Mutating a nanobody against a LigA subunit domain

The target was an extradiol ring-cleavage dioxygenase LigAB LigA subunit domain-containing protein from a Chloroflexota bacterium. Structures and binding effects alike were evaluated in silico, with nothing measured. Numbering is sequential along each chain, not by an antibody scheme.

Target: MSLRALIDVTTKLMTDGEYRNLLVNDPEAALGQFNLSPGEREAVRSRDQWLLEECGLEEWTARWMTSLR

Starting nanobody: EVQLVESGGGLVQAGGSLGLSCSASGLIFRLYLMGWYRQAPGKQREFVARIYGDGSADYADTVKGRFTISRDNAKNTVYLQMNSLKPEDTAVYYCSSQSLIGGRYWGQGTLVTVSS

In silico complex, binder last:
């Protein structure tokens, strides 16, 4: 299920600082290990709040993800 | 669900220090972002600090180097140590928790007043 993979990525981002850095610096490497749909992959790669919410992510979690630099 | 209770607010002179605490219940502490926001009278609530499940932290630029966030997973408690306080740090400080499912939770706030 796509939402399950998105939740797993989000949980890892919240608990693993090296993974947060990997997402920022090499999104293909960070996301390749998860079975994300193309839409979910683009939403997390871009860290676009609207795309993330469209994929089903909760508003405050999506807003937090936009803050990752 | 989730309850957050702040303590430690008070009156302090500029240049002084103050430590805040936030006790959490109903959380799986390691999976949630914990943090502090503040709201001065007539202003919007603003981000101060956030601590991740792995213990790493983010800070607002206005507090970097002066404030330190930490957590004690055994006590389900998050701390904010505030040093080199300035009058512009005067605000009600709110503890906050972010959940993937339940949204964002807020405490009742604790007032910090920094006199010049």
């Amino acid at each position: 299920m796509s939402l399950r993979a998105l939740i797993d990525v989000t949980t890892k981002l919240m608990t693993d600082g090296e993974y947060r850095n990997l997402l920022v610096n090499d999104p293909e490497a960070a996301l390749g290990q998860f079975n994300l749909s193309p839409g979910e992959r683009e939403a997390v790669r871009s860290r676009d709040q609207w795309l993330l919410e469209e994929c089903g992510l909760e508003e405050w979690t999506a807003r937090w993800m936009t803050s990752l630099r | 669900e989730v309850q957050l209770v702040e303590s430690g607010g008070g009156l302090v002179q500029a240049g002084g220090s103050l430590g805040l605490s936030c006790s959490a219940s109903g959380l799986i502490f390691r999976l949630y972002l914990m943090g502090w926001y503040r709201q001065a009278p007539g202003k919007q609530r603003e981000f101060v600090a956030r601590i991740y499940g792995d213990g790493s932290a983010d800070y607002a630029d206005t507090v970097k180097g002066r404030f330190t966030i930490s957590r004690d997973n055994a006590k389900n408690t998050v701390y904010l140590q505030m040093n080199s306080l300035k009058p512009e740090d005067t605000a009600v400080y709110y503890c906050s928790s972010q959940s993937l499912i339940g949204g964002r939770y807020w405490g009742q706030g604790t007032l910090v007043t920094v006199s010049s």

The nanobody sat against a largely helical surface. Its Leu33, Arg50 and Tyr52 packed on target Trp64, with Leu33 and Tyr52 also reaching target Met14. Tyr52 hydrogen-bonded to Trp64 and lay against target Arg20. Also in CDR2, Gly53 made a backbone-to-backbone hydrogen bond with Met14, Asp54 formed a salt bridge with Arg20, and Ser56 hydrogen-bonded to that same arginine. In CDR3, Gln98 hydrogen-bonded to target Glu58 and Thr61, Leu100 rested on target Thr10 and Met14, and Gln98 and Arg104 both touched target Trp60. Each mutant was made from, and compared with, the best design so far, called the template.

L100P lowered computed binding. Leu100 in CDR3 had covered target Thr10 and Met14, and the mutant could not be placed reliably. Proline shortens the side chain and restricts the backbone, which this version of the loop may not have accommodated.

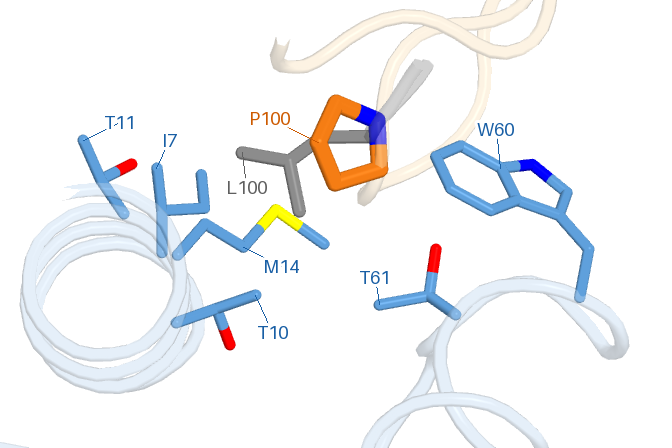
L100P near target Thr10 and Met14, with the old side chain in gray, the new one in orange and target residues in blue. Dashes in these pictures mark polar contacts in a single prediction; the description keeps to bonds found in a majority of the models.

R104E was predicted to bind worse. Arg104 in CDR3 had laid its long side chain against target Trp60. With the shorter, oppositely charged glutamate, the binding mode was uncertain, so the starting design remained the template.

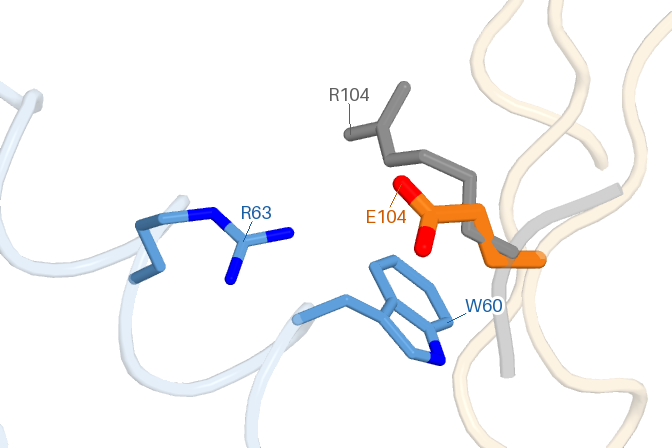
R104E with target Trp60 and Arg63.

G103R raised computed binding. Arginine at this CDR3 position only grazed target Glu58, as glycine had, so the gain seemed indirect. Nanobody framework residues Tyr37 and Arg45 now packed on target Trp60, and nanobody Ile101 reached target Leu6, although Gln98 lost its hydrogen bond to Glu58. Replacing a flexible glycine may have shifted the loop and enclosed the tryptophan better. This mutant became the template.

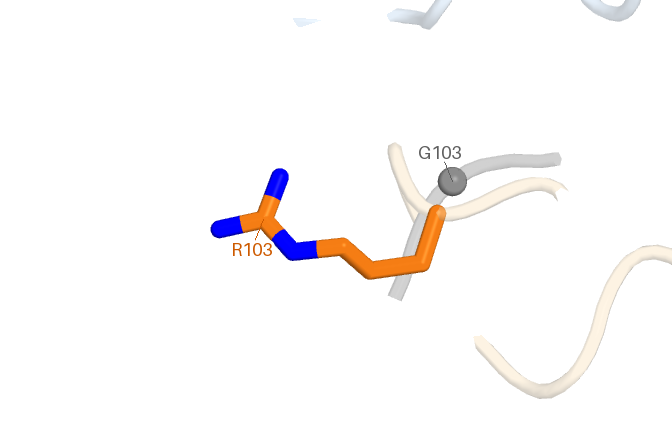
G103R, with the old binder laid onto the new pose and no target residue close enough to draw.

Y32E+Y52L+S56I+I101R was expected to reduce affinity sharply. In the template, Tyr32 in CDR1 covered target Thr11, Met14 and Thr15, while Ile101 lay on target Leu6, Ile7 and Leu57. The mutations put charges at both packing sites and removed the groups with which Tyr52 and Ser56 hydrogen-bonded to target Trp64 and Arg20. No dependable pose emerged, and the loss could not be assigned to one change.

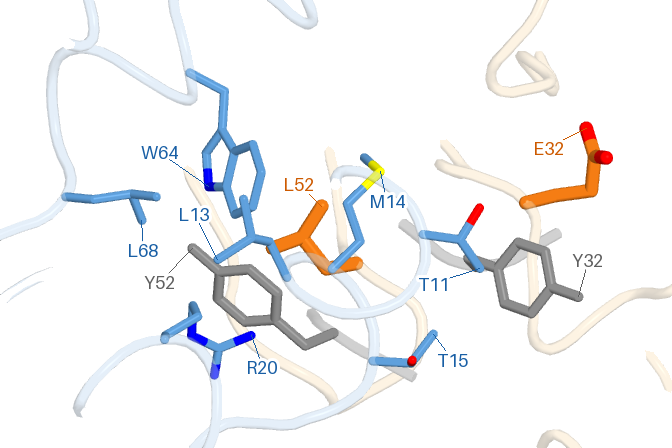
Y52L and Y32E among target Thr11, Met14, Thr15, Arg20 and Trp64.

L100P, now on the Arg103 template, was computed to be strongly unfavorable. Leu100 no longer had a steady target contact here, so lost packing did not explain the result. The mutant's placement was again uncertain, perhaps because proline strained the loop in this sequence context.

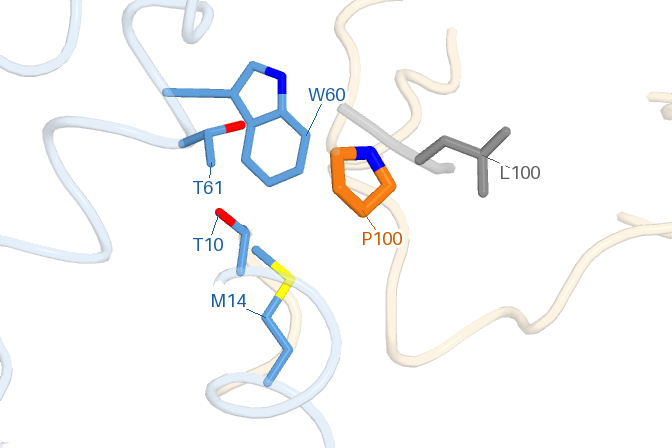
L100P with target Thr10, Met14, Trp60 and Thr61.

With R104E on the same template, computed binding fell steeply. Arg104 now formed a salt bridge with target Glu58, hydrogen-bonded to Thr61 and packed on Glu58 and Trp60. Charge reversal would turn that attraction into repulsion, plausibly with nothing in this loop to compensate. The complex was not well defined.

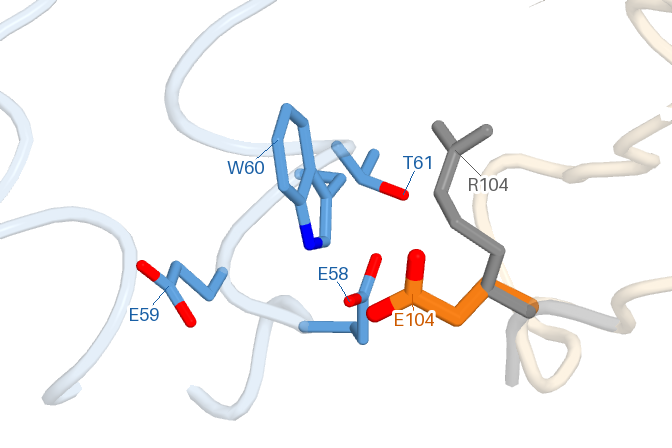
R104E laid onto the earlier design's pose, beside target Glu58, Trp60 and Thr61.

Y32W+Y52F+G53S+D54P was predicted to bind much worse. It enlarged the CDR1 ring over target Met14, removed the Tyr52 hydroxyl near target Trp64 and added a side chain at Gly53. Proline also eliminated the Asp54 carboxylate, which had paired with target Arg20, at a position that hydrogen-bonded to the Gly17 backbone. Any of these could have contributed, and no trustworthy structure was available to separate them.

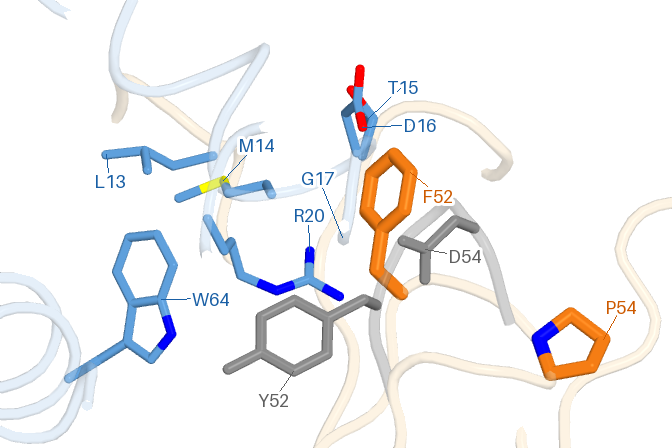
Y52F and D54P laid onto the earlier design's pose, near target Met14, Gly17, Arg20 and Trp64.

Q98L was far inferior by the score. Gln98 had packed on target Met14 and hydrogen-bonded to Thr61. Leucine can pack but has no polar side-chain group, so this loop may have depended on the glutamine's bond. The mutant found no convincing position on the target.

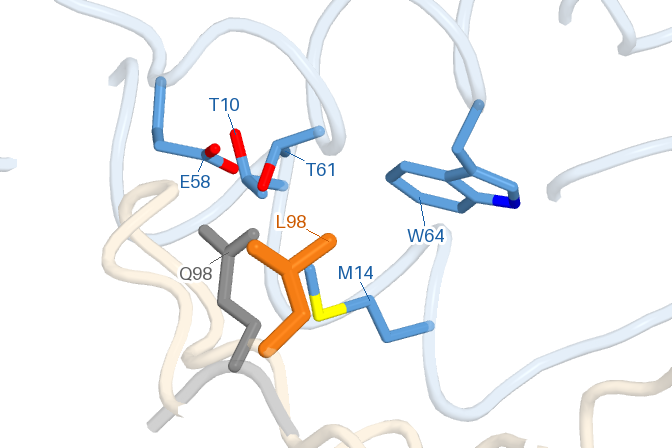
Q98L laid onto the earlier design's pose, near target Met14, Thr61 and Trp64.

G53T+S56E+I101L+G102K sent computed binding far down. Threonine added a branched side chain where Gly53 met the target Met14 backbone, and glutamate replaced the serine bonded to Arg20. In CDR3, leucine reshaped the contact with target Leu6, Ile7 and Leu57, and lysine replaced a glycine that skimmed target Gly56 and Glu58. Both new charges looked complementary to the target, yet the pose was unresolved and the responsible change unknown.

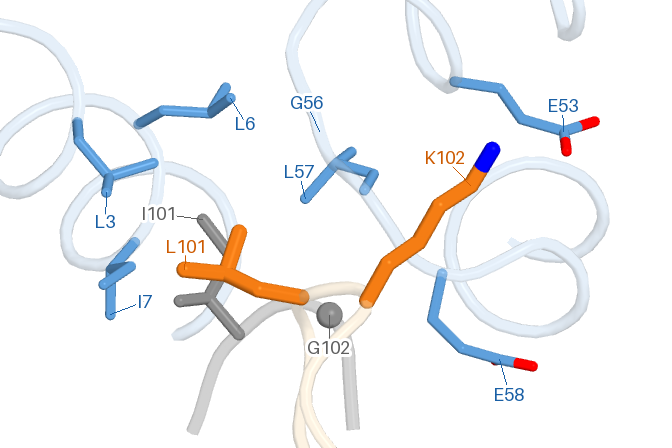
I101L and G102K near target Leu6, Ile7, Leu57 and Glu58.

Y32R was expected to weaken affinity greatly. The tyrosine had offered a broad, flat surface to target Thr11, Met14 and Thr15. A flexible, charged arginine was probably a poor cover for this uncharged patch, and the mutant could not be docked with confidence.

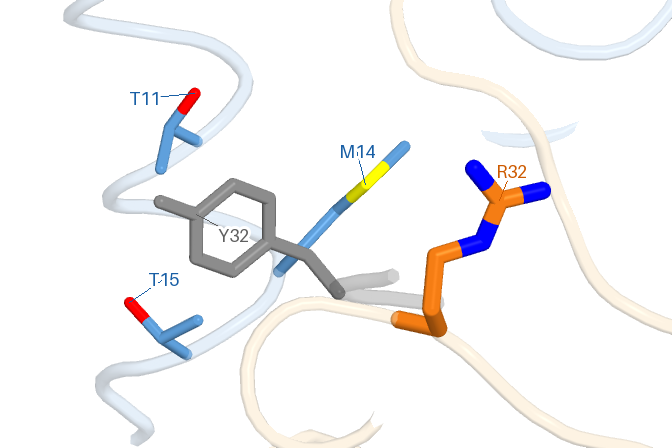
Y32R against target Thr11, Met14 and Thr15.

G102D was computed to be unfavorable. Gly102 had lightly brushed target Gly56 and Glu58, whereas the aspartate made no lasting contact. Over in CDR1, Tyr32 came off target Thr11 and Met14. A negative charge near Glu58, or lost glycine flexibility, may have shifted the nanobody.

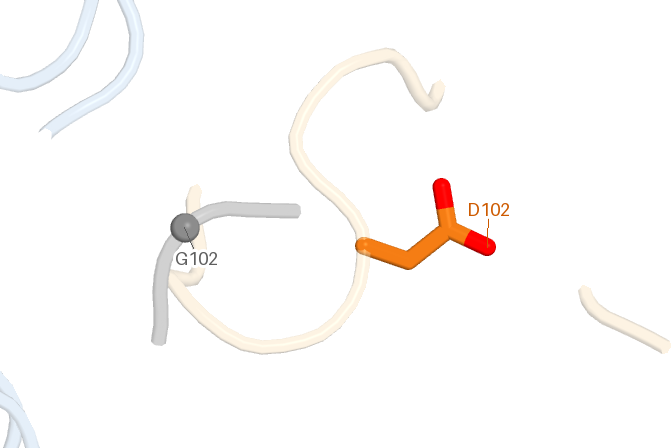
G102D, with the old binder laid onto the new pose and no target residue near enough to show.

R103Y was predicted to bind far worse, and its binding mode was unclear. Arg103 had made only glancing contact with target Glu58, so direct contacts did not account for a loss this large.

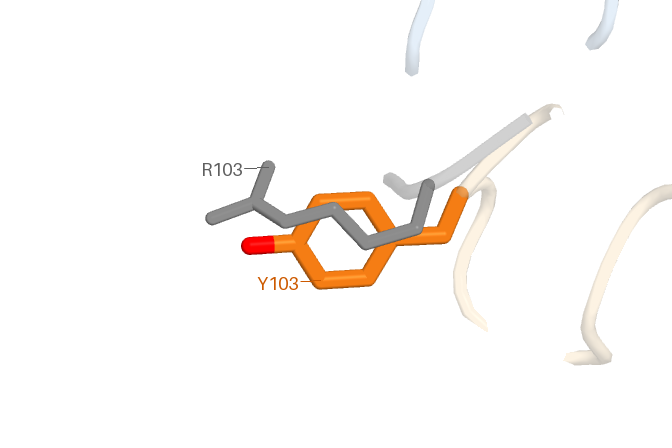
R103Y laid onto the earlier design's pose, with no target residue close enough to draw.

For Y32N, computed binding dropped a long way and no reliable pose was found. The small, polar asparagine probably could not span target Thr11, Met14 and Thr15 as the ring had. Together with Y32R, this suggested that the tyrosine's packing surface mattered.

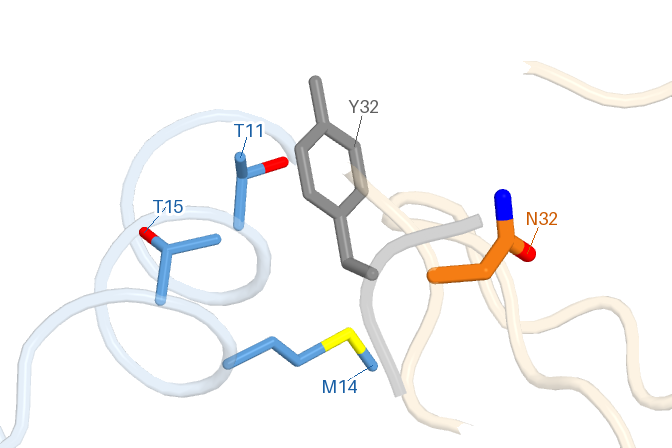
Y32N laid onto the earlier design's pose, with target Thr11, Met14 and Thr15.

G53N was markedly inferior by the score. Gly53 had brought the CDR2 backbone close enough to hydrogen-bond with that of target Met14. Although the mutant's structure was uncertain, a side chain may have crowded this approach, consistent with the combinations carrying serine or threonine here.

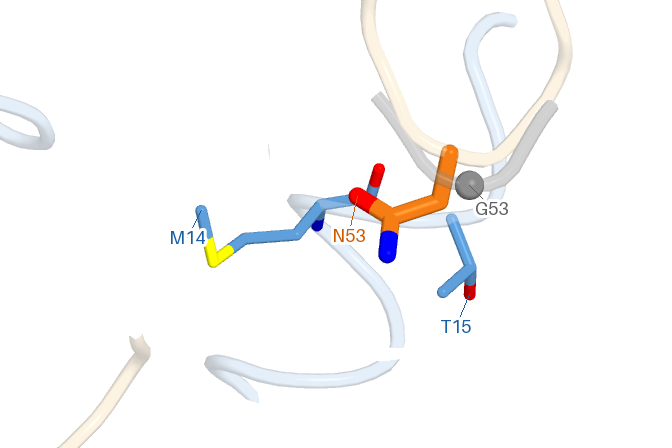
G53N beside target Met14 and Thr15.

Q98D was expected to reduce affinity severely, and left the pose in doubt. Aspartate is shorter than glutamine and may have failed to reach target Thr61 or pack on Met14. It also brought a negative charge toward a largely nonpolar surface. The G103R mutant was still the template.

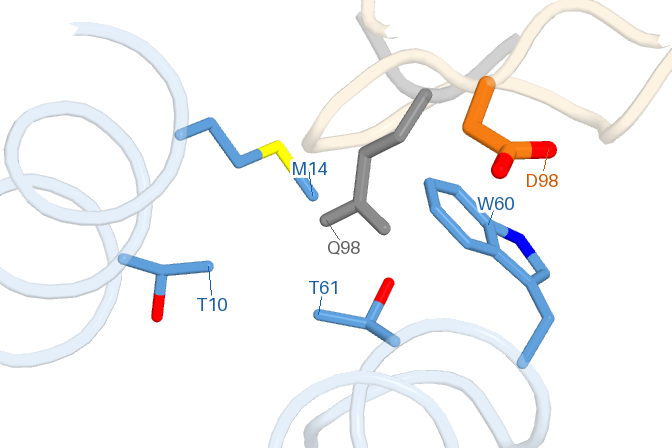
Q98D with target Thr10, Met14, Trp60 and Thr61.

Q98L+S99D+L100P+R104E was predicted to bind far better. Leu98 exchanged the glutamine's contacts for packing on target Trp60, Thr61 and Trp64. Pro100 settled onto target Thr10, Thr11 and Met14, where leucine had had no steady contact. Asp99 only grazed Thr10, Met14 and Thr61, while serine had made no consistent contact. Glu104 gave up the salt bridge and sat near the like charge of target Glu58, but kept packing on Glu58 and Trp60. It also hydrogen-bonded to the target backbone at Glu59 and Trp60, and through its own backbone to Glu58.

The neighboring backbone engaged too, with nanobody Gly102 bonding to target Glu58 and Thr61, and Arg103 to Thr61. Meanwhile Tyr32 lost Thr11 and Met14, and Ile101 lost Leu6. Three of these mutations had been unfavorable alone, so the gain probably came from a cooperative rearrangement of CDR3, with no single mutation able to take credit. All four were carried into the new template.

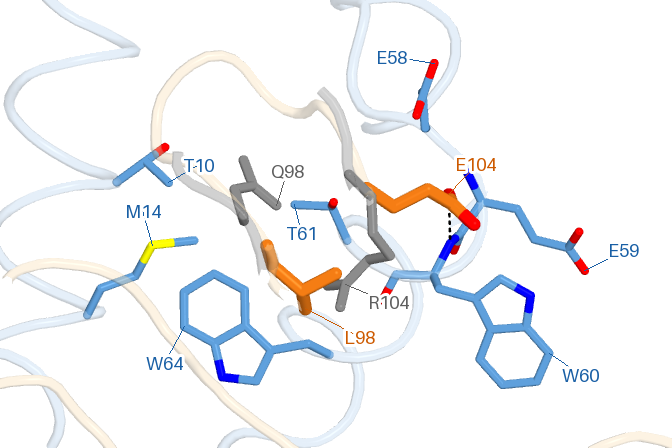
R104E and Q98L among target Glu58, Glu59, Trp60, Thr61 and Trp64.

S56D left computed binding about the same. The serine's hydrogen bond to target Arg20 became a salt bridge. Since nanobody Asp54 already paired with that arginine, a second carboxylate may have added little beyond its cost in lost hydration. Ser56 was kept.

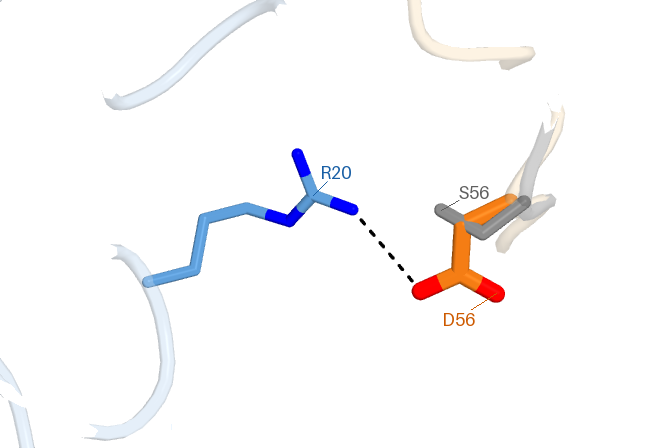
S56D next to target Arg20.

Y52W+D99E+I101L+R103K was computed to be highly unfavorable. Each swap was chemically conservative, but tryptophan put a larger ring, without the hydroxyl, among target Met14, Arg20 and Trp64. Leucine altered the shape resting on target Ile7, glutamate lengthened the barely engaged Asp99, and lysine replaced an arginine whose backbone bonded to target Thr61. Crowding at position 52 was one possible cause, though no mutation was isolated and the pose was unreliable.

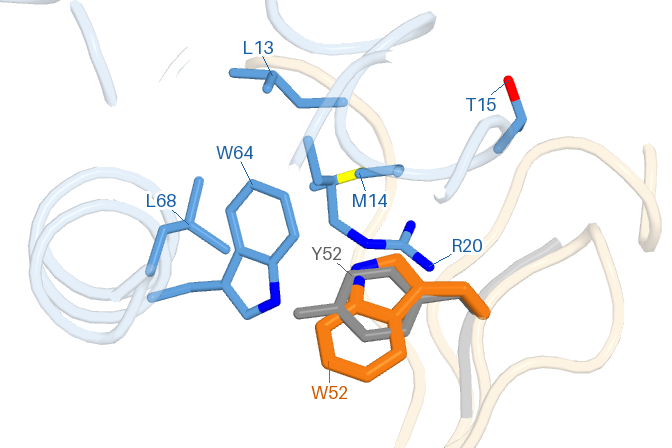
Y52W surrounded by target Met14, Arg20 and Trp64.

D99R was expected to enhance affinity. Arginine touched target Met14 and Thr61 only lightly, much as aspartate had, and the main differences lay elsewhere. Nanobody Tyr32 gained packing on target Met14 and Thr15, and Ile101 reached target Leu3. In exchange, Leu98 left Thr61 and Trp64, and Gly102 lost its backbone bond to Glu58. The benefit was probably indirect, through how the loops sat, and the mutation was kept.

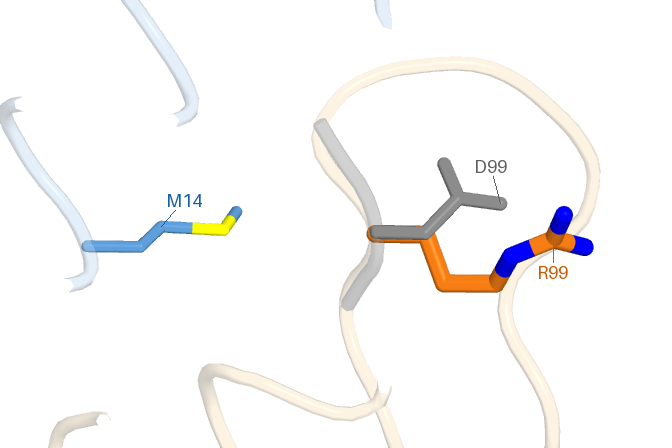
D99R near target Met14.

That mutant, Q98L+S99R+L100P+G103R+R104E relative to the start, was the best design overall. It had a confidently modelled interface and was predicted to bind far better than the starting nanobody.

Final nanobody: EVQLVESGGGLVQAGGSLGLSCSASGLIFRLYLMGWYRQAPGKQREFVARIYGDGSADYADTVKGRFTISRDNAKNTVYLQMNSLKPEDTAVYYCSSLRPIGREYWGQGTLVTVSS

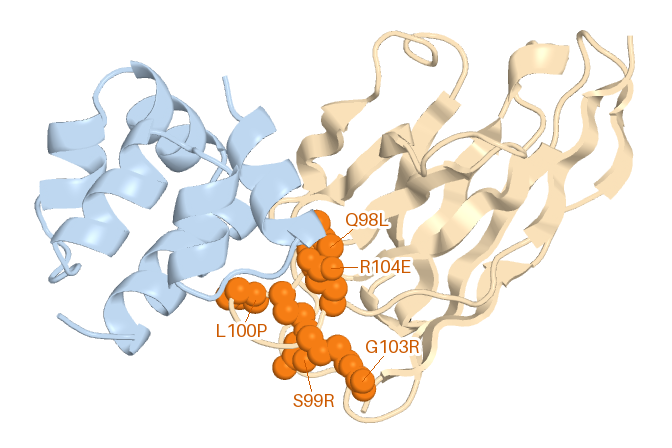
The final complex, with the target in pale blue, the binder in pale orange and side chains that differ from the start as orange spheres.

The predictions favored a binder that covers target Met14, Trp60 and Trp64 with aromatic and aliphatic surface. On the nanobody, that meant Tyr32 across target Thr11, Met14 and Thr15, Leu33 and Tyr52 against Met14 and Trp64, and Arg50 on Trp64. Target Trp60 was enclosed by Leu98, Glu104 and framework residues Tyr37, Arg45 and Trp106. Compact nonpolar side chains, Pro100 and Ile101, suited the target helix running from Leu3 to Met14.

The favored polar contacts were a glycine at binder position 53 bonding to the Met14 backbone, and Asp54 with either serine or aspartate at 56 facing target Arg20. Glu104 bonded to the target backbone from Glu59 to Thr61, but was favored only in the jointly changed CDR3, as were Leu98 and Pro100. Arginines at 99 and 103 were preferred despite little side-chain contact. The predictions argued against arginine or asparagine at 32, a side chain at 53, aspartate at 98 or 102 and tyrosine at 103, and against judging a CDR3 mutation apart from its neighbors.